Side-chain replacements in a nanobody against a mycobacterial nuclear transport factor 2 family protein

The target, from Mycobacterium sp. URHB0044, has this sequence: MGTTGWTEMSIDQTVTDYFSAVENGDFDALDRIYDANVRIWHNFSGATQPRDVNIDTLRQVSEEGSLNYAVLERRIVGDRVIQRHNVHFTSRAGATVTMPAAIFITVDNGRITEIDEYVDGAQASNVLTRLR

The starting nanobody is: QVQLQESGGGLVQAGGSLRLSCAASRSIFSRNTMNWYRQPPGMQRELVATITTDGSTNYADSVKGRFTISRDRARNTVYLQMNSLKPEDTGVYYCNANRGDGALAFLLIYWGQGTQVTVSS

Structure prediction before any mutation:
Amino acid sequence: MGTTGWTEMSIDQTVTDYFSAVENGDFDALDRIYDANVRIWHNFSGATQPRDVNIDTLRQVSEEGSLNYAVLERRIVGDRVIQRHNVHFTSRAGATVTMPAAIFITVDNGRITEIDEYVDGAQASNVLTRLR
Amino acid sequence: QVQLQESGGGLVQAGGSLRLSCAASRSIFSRNTMNWYRQPPGMQRELVATITTDGSTNYADSVKGRFTISRDRARNTVYLQMNSLKPEDTGVYYCNANRGDGALAFLLIYWGQGTQVTVSS
């Protein structure tokens, strides 16, 4: 296996560990996986989200319910993962919403340095009051 | 499980004053921008006032100088002081909390049930 193969397995594992940390509410693991200067962007904000704000936001989401990431497609191109998935959120009241998404994740030396995520929140906007 | 609860609405004469209250859970209050919206009869809900976690405030032009948003951290409560009320201020007033950042943050949008404000001429 060439050097590229080793790097791809490491990148794949880093991204898998990231989603597992989010799903499990393991924010200590998430803090270790993020580079200190990670750049996180989401289509809804149109702006870069500060690292600590991202972690605290995910912590608050985990307090409101559970997340599950159903991976539909993942490709590794150089140092970047390109992934299409469904984000399933189940509230504490048991209501569920599904949000299709595409995400671009850059990995360097086992740490995530960049996230660009496009989430289709249209289905969620009609049910948010019922989720609470 | 009500996470935001408005109170203080009612009937008031034009020129009068009213104070709305929004009680929030500690988790919501400490982490979120808190907002007041209103929905005039037959119209879309519109933003009235905003207070961020660091205390910065913003107001719709139609209420500047008349309305003041504030908060009581001890009671996890946000207030909307409404002075010099006009008939066009009539509507259902909603408390709202959100983080306003990132895709998953839209899962953290909370709405109260609303309180009616009626300003008679």

The site combines a helix carrying the target's Asp56, Thr57, Gln60, Glu63 and Glu64 with a largely hydrophobic surface that includes Phe44, Leu67, Phe89, Met99 and Val119. The nanobody meets it mainly through its CDR3 loop, with help from CDR1. Residues are numbered sequentially along each chain, not by an antibody scheme. All structures and binding outcomes here are computed, not measured.

Mutant 1. Gly102→Gln + Leu108→Phe is predicted to weaken binding greatly. In the starting CDR3, Gly102 skims the target's His42, Phe44 and Ser45, while Leu108 rests against its Gln60 and Val61. The mutant cannot be placed reliably. Both replacements add bulk, so crowding is plausible, but either could be responsible.

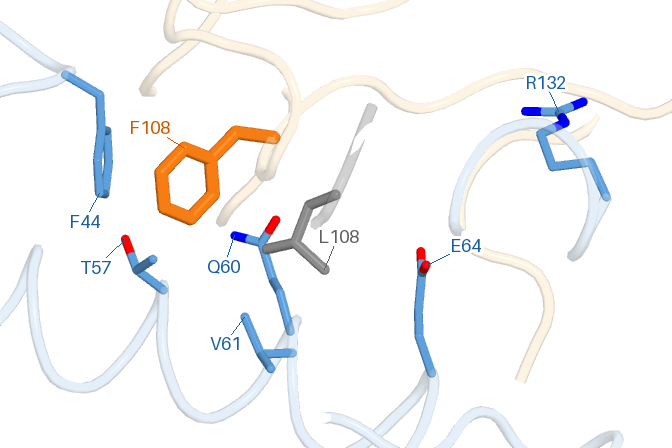
Leu108→Phe near the target's Gln60, Val61 and Glu64, with the old side chain gray, the new one orange and target residues blue. Here and below, any dashes link polar atoms that lie close in one sampled model; only those that persist from model to model count as bonds in the text.

Mutant 2. With Ala103→Leu, predicted affinity falls sharply. This CDR3 alanine sits against the target's His42, and leucine leaves the model without a dependable binding mode. The likely reading is that a methyl group fits here and a longer, branched side chain does not.

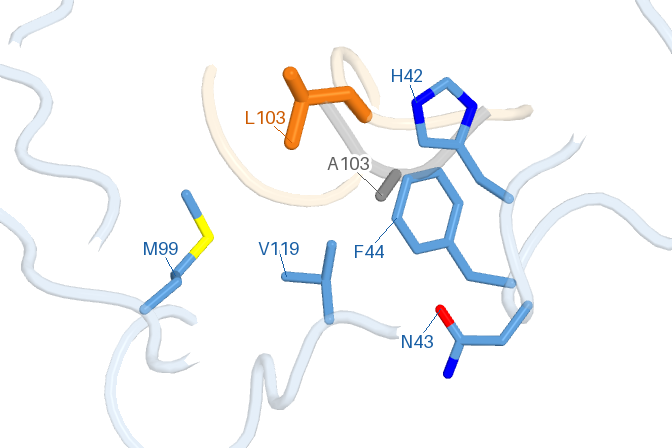
Ala103→Leu with the target's His42, Phe44 and Met99.

Mutant 3. Ala103→Leu + Leu107→Phe is strongly disfavored by the calculation. Leu107 normally lies against the target's Phe89 and Met99, and its backbone hydrogen-bonds to Arg132. Again no clear pose emerges. Since Leu103 alone does comparable damage, we learn only that Phe107 does not rescue it.

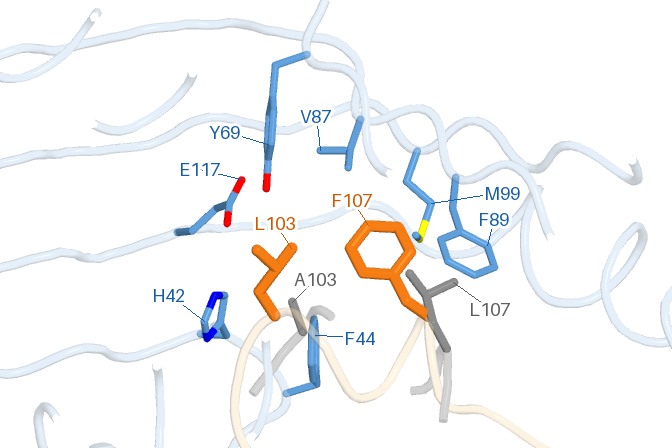
Ala103→Leu + Leu107→Phe with the target's His42, Phe89 and Met99.

Mutant 4. Gly100→Lys is expected to reduce affinity. This CDR3 glycine has no consistent contact with the target, yet the lysine mutant's placement is uncertain. The contacts don't explain the loss, though a long, positively charged side chain might disturb the loop.

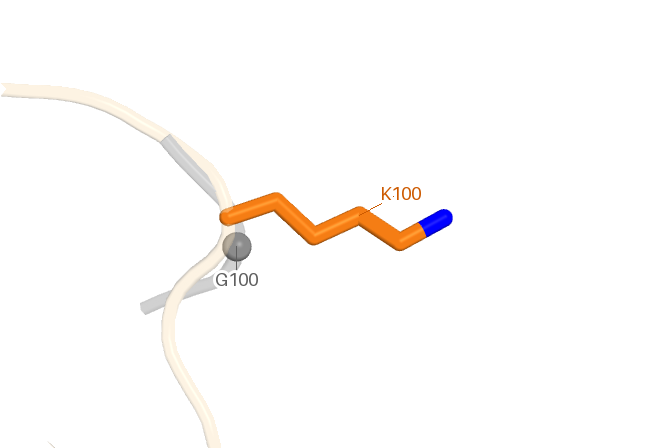
Gly100→Lys, with no target residue close enough to be drawn.

Mutant 5. Predicted affinity falls with Gly102→Ala + Ile109→Val. Ala102 now leans on the target's Thr57, and Val109 makes a backbone hydrogen bond to Arg132, where isoleucine only grazed Leu128 and Arg132. These look like gains, so the contacts do not account for the result, and the two replacements cannot be separated.

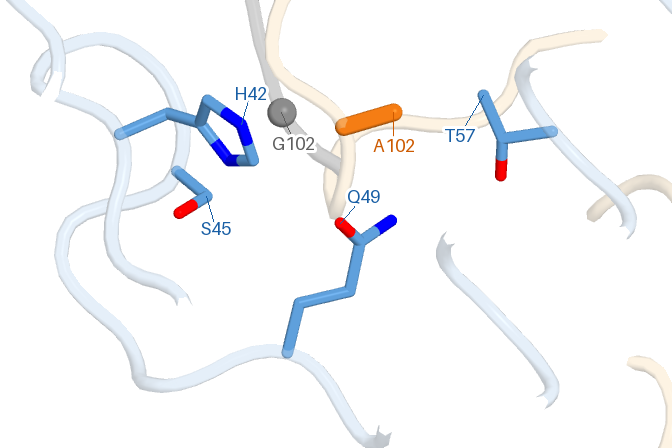
Gly102→Ala with the target's His42, Ser45, Gln49 and Thr57.

Mutant 6. Ala105→Ser is predicted to strengthen binding. The CDR3 alanine brushes the target's Thr57, and serine brushes both Thr57 and Phe44. No new hydrogen bond to the target appears, but a small hydroxyl may suit a spot between a polar and an aromatic neighbor. This becomes the best design so far, and Ser105 is carried forward.

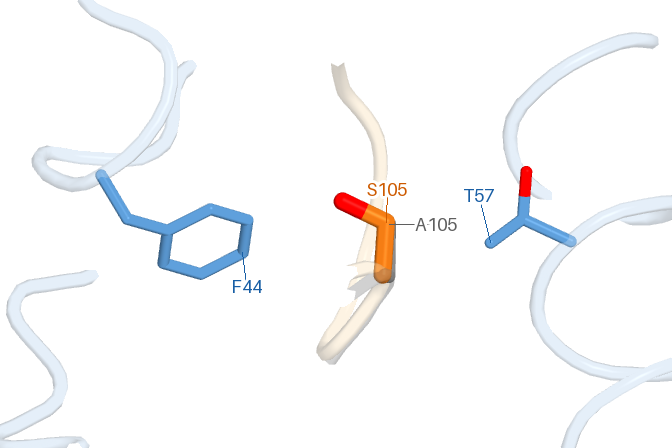
Ala105→Ser with the target's Phe44 and Thr57.

Mutant 7. The calculation disfavors Asn32→Leu. This CDR1 asparagine lightly touches the target's Gln60, whereas leucine makes no lasting contact. The binder's Arg31 also loses its packing against Gln60 and its salt bridge to Glu63, and its Arg99 loses the salt bridge to Asp56. Asn32 may therefore help organize the polar contacts around it.

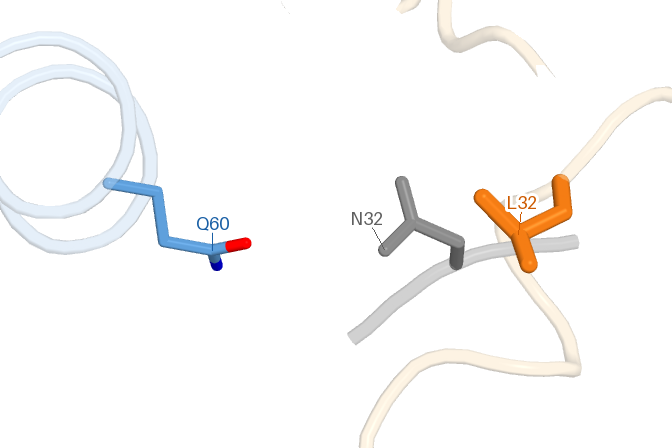
Asn32→Leu with the target's Gln60.

Mutant 8. Tyr110→Val is expected to reduce affinity substantially. The CDR3 tyrosine hydrogen-bonds to the target's Gln60 and Glu64 and also rests against Glu64. Valine has neither the reach nor a hydroxyl, which probably explains why no convincing complex is found.

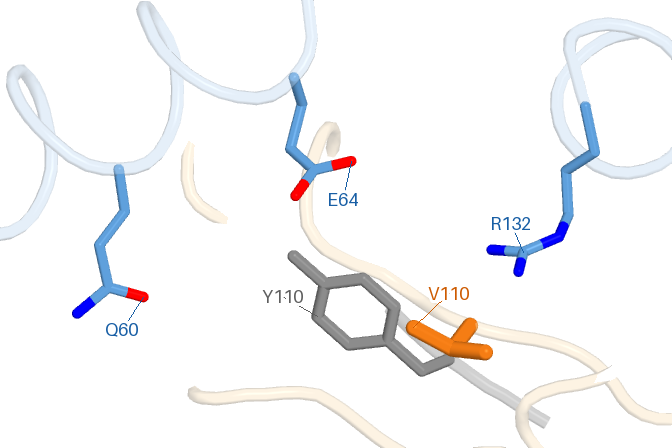
Tyr110→Val with the target's Gln60, Glu64 and Arg132.

Mutant 9. For Leu104→Ile + Ser105→Phe, predicted affinity drops steeply. The binder's Leu104 nestles against the target's Leu67 and Val119, while Ser105 makes only glancing contact with Phe44 and Thr57. The mutant has no well-defined pose. Isoleucine moves the branch point toward the backbone and phenylalanine adds a large ring, and either could spoil the fit.

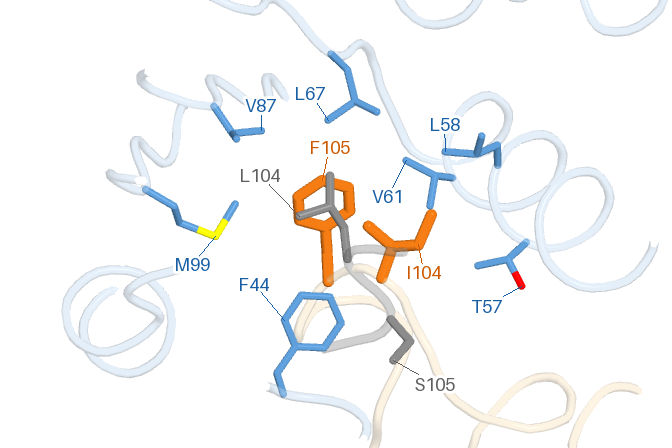
Leu104→Ile + Ser105→Phe with the target's Phe44, Thr57 and Leu67.

Mutant 10. Arg99→Ala is heavily disfavored by the calculation. This CDR3 arginine forms a salt bridge with the target's Asp56, hydrogen-bonds to Thr57 and Gln60, and lies along Thr57. Alanine can offer neither the charge nor those side-chain hydrogen bonds, and the pose becomes unreliable, suggesting that Arg99 anchors the loop to the helix.

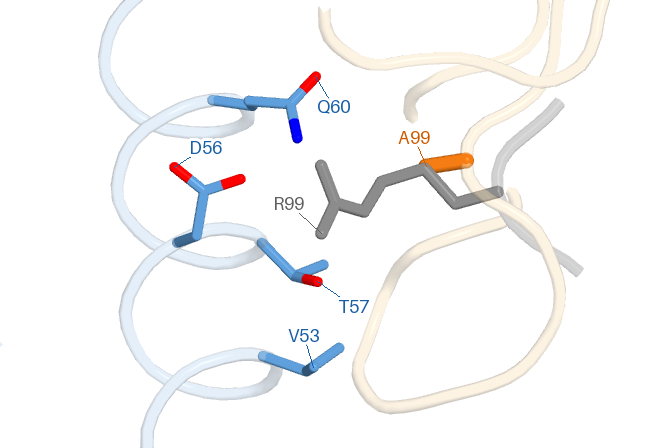
Arg99→Ala with the target's Asp56, Thr57 and Gln60.

Mutant 11. Ser105→Pro is predicted to weaken binding severely. Serine's light contact with the target's Phe44 and Thr57 gives way to an unresolved binding mode. Proline removes both the hydroxyl and the backbone NH and restricts the backbone angles, so it may distort this part of CDR3.

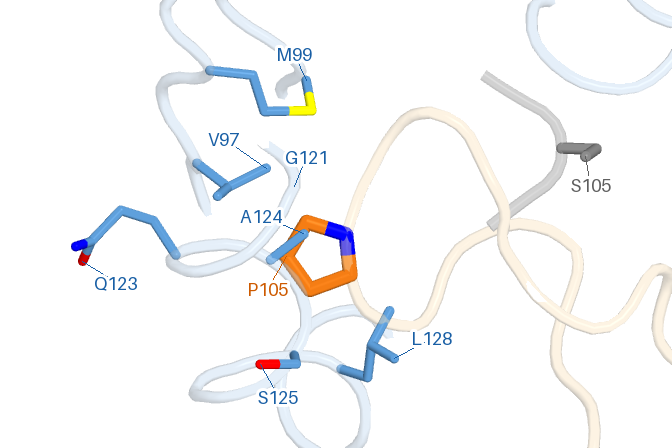
Ser105→Pro laid onto the earlier design's pose, with the target's Met99, Ala124 and Leu128.

Mutant 12. Ser105→Lys brings a large fall in predicted affinity, and the model cannot settle on a placement. Polarity alone is evidently not enough beside the target's Phe44 and Thr57. Taken with the alanine, serine and proline results, this suggests a position that needs a small residue with an ordinary backbone.

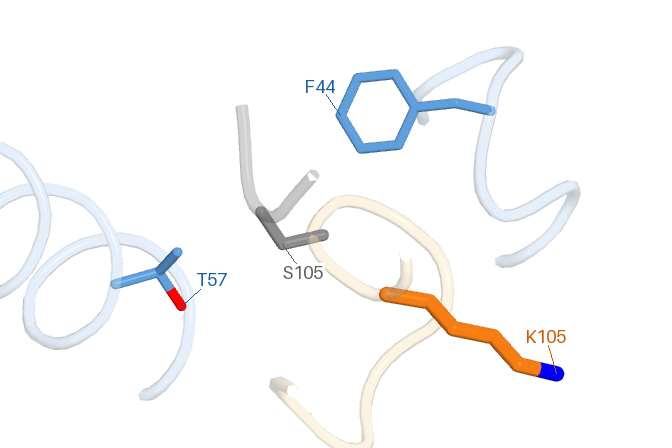
Ser105→Lys laid onto the earlier design's pose, with the target's Phe44 and Thr57.

Mutant 13. Phe106→Trp is expected to reduce affinity. The CDR3 phenylalanine fits among the target's Phe44, Met99, Val119, Gly121 and Ala124. Tryptophan keeps Phe44, Gly121 and Ala124 but loses Met99 and Val119, as though the larger ring cannot seat as fully in this hydrophobic patch.

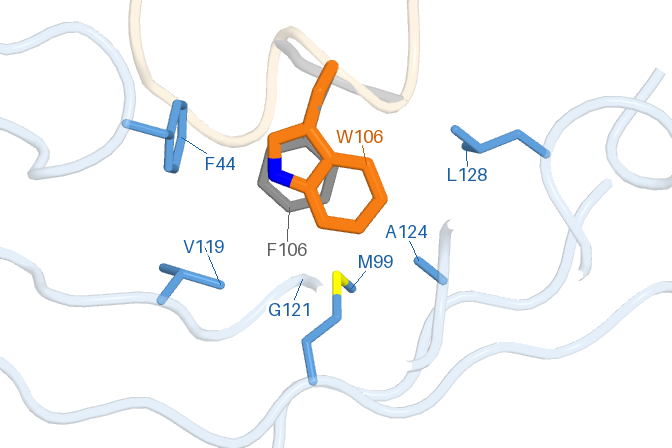
Phe106→Trp with the target's Phe44, Met99, Val119, Gly121 and Ala124.

Mutant 14. Predicted affinity falls a long way with Leu104→Gln. The binder's leucine meets the target's Leu67 and Val119, while the glutamine mutant yields no trustworthy pose. Glutamine is similar in size, so the probable cost is putting an amide against hydrocarbon that offers it no hydrogen bonds.

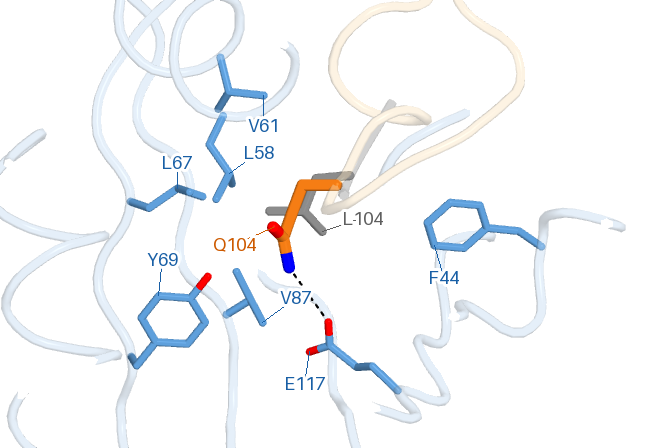
Leu104→Gln with the target's Leu58, Val61, Leu67 and Val87.

Mutant 15. Gly100→Asn is favored by the calculation. In the best design so far, this glycine just reaches the target's Ser45, and asparagine extends that light contact to Phe44. So small a change does not clearly explain the gain, but a short, neutral amide may suit this spot where the long, charged lysine did not. Asn100 is carried forward with Ser105.

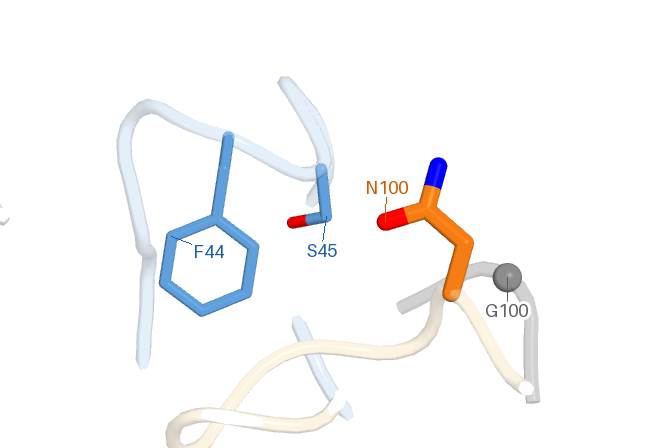
Gly100→Asn with the target's Phe44 and Ser45.

Mutant 16. Asn32→Leu, now with Asn100 present, is predicted to weaken binding greatly. Here Asn32 hydrogen-bonds to the target's Gln60, which leucine's side chain cannot do. The binder's Gln3 and Ser27 also lose their hydrogen bonds to Glu64 and Glu63, respectively. There are compensations: its Arg26 pairs with Glu63, Asn100 bonds to the backbone of Phe44, and Arg31 no longer lies near the like-charged Arg59. These apparently do not offset the losses.

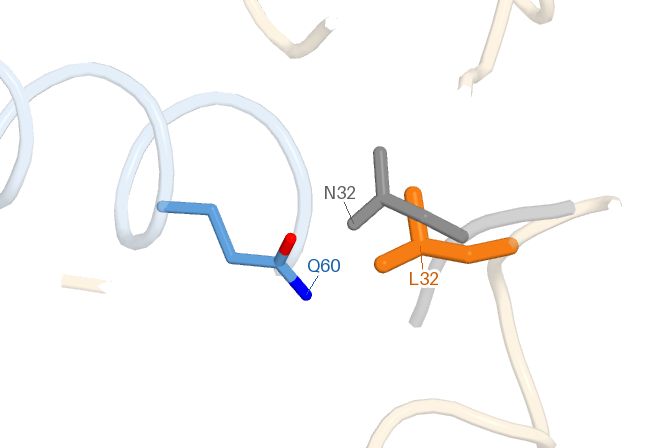
Asn32→Leu in the Asn100 design, with the target's Gln60.

Mutant 17. Phe106→Met + Ile109→Asp is expected to enhance affinity. Methionine, flexible and hydrophobic, keeps the target's Phe44, Met99, Val119 and Ala124, giving up Gly121. Asp109 grazes Leu128 but, unlike isoleucine, not Arg132. Elsewhere, the binder's Ala103 gains a backbone hydrogen bond to Gln49, Tyr110 meets Leu128, and framework Trp111 hydrogen-bonds to Asn126, while Leu104 loses Val119. The loop seems to settle differently, though neither replacement can be credited alone. Both join the best design so far.

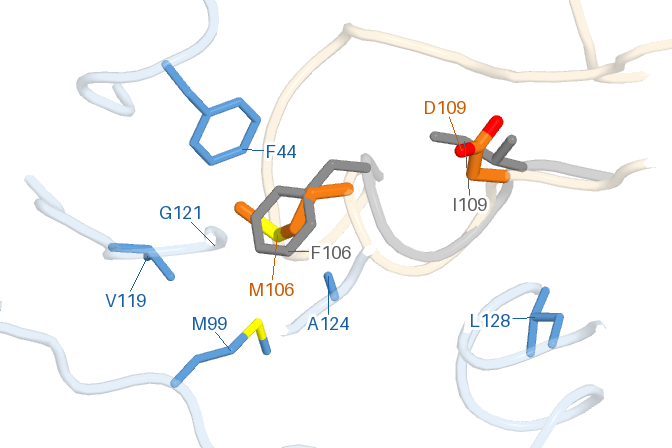
Phe106→Met + Ile109→Asp with the target's Phe44, Met99, Val119, Ala124 and Leu128.

Mutant 18. The calculation strongly disfavors Ala103→Leu + Leu104→Phe. By now the binder's Ala103 makes backbone hydrogen bonds to the target's His42 and Gln49 and fits against Thr57 and Leu58, while Leu104 contacts Leu67. Enlarging both leaves no credible pose. This agrees with the earlier Leu103 results, so Phe104 cannot be judged separately.

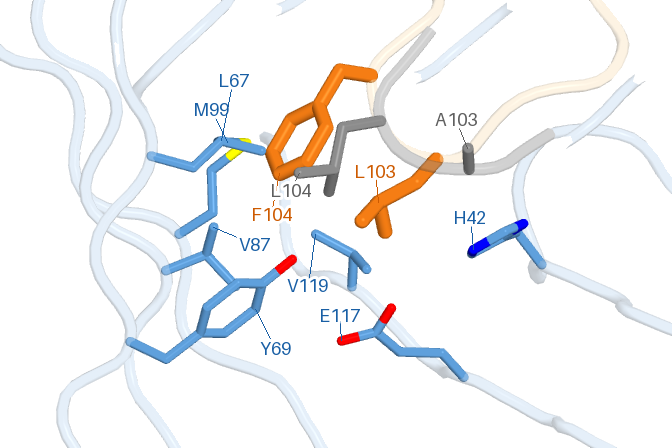
Ala103→Leu + Leu104→Phe with the target's His42, Leu67 and Val119.

The best design overall is mutant 17, which carries Gly100→Asn + Ala105→Ser + Phe106→Met + Ile109→Asp. It is predicted to bind far more strongly than the starting nanobody, and its interface is modelled with confidence.

Its sequence is: QVQLQESGGGLVQAGGSLRLSCAASRSIFSRNTMNWYRQPPGMQRELVATITTDGSTNYADSVKGRFTISRDRARNTVYLQMNSLKPEDTGVYYCNANRNDGALSMLLDYWGQGTQVTVSS

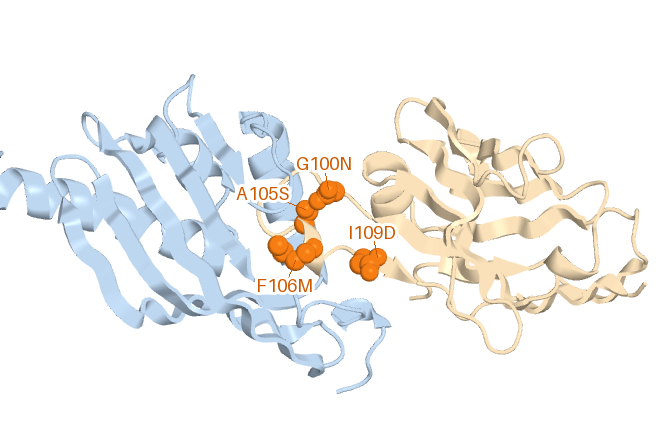
The whole final complex, with the target pale blue, the binder pale orange and side chains that differ from the start as orange spheres.

Along the target's helix, the predictions favor charged and hydrogen-bonding partners: the binder's Arg99 for Asp56, Thr57 and Gln60, Tyr110 for Gln60 and Glu64, and Asn32 near Gln60. Arg31 adds salt bridges to Asp56 and Glu63, though it was never replaced. On the hydrophobic surface, they favor moderately sized nonpolar side chains: Leu104 against the target's Leu67, and Met106 (tested only with Asp109) against Phe44, Met99 and Val119. The binder's Leu107 and Leu108 complete the packing, but neither was varied alone.

Within CDR3, the predictions favor keeping position 103 as small as alanine, with serine at 105 and asparagine at 100. They argue against leucine at 32 or 103, lysine at 100 or 105, proline at 105, glutamine at 104, tryptophan at 106, and shortening Arg99 or Tyr110.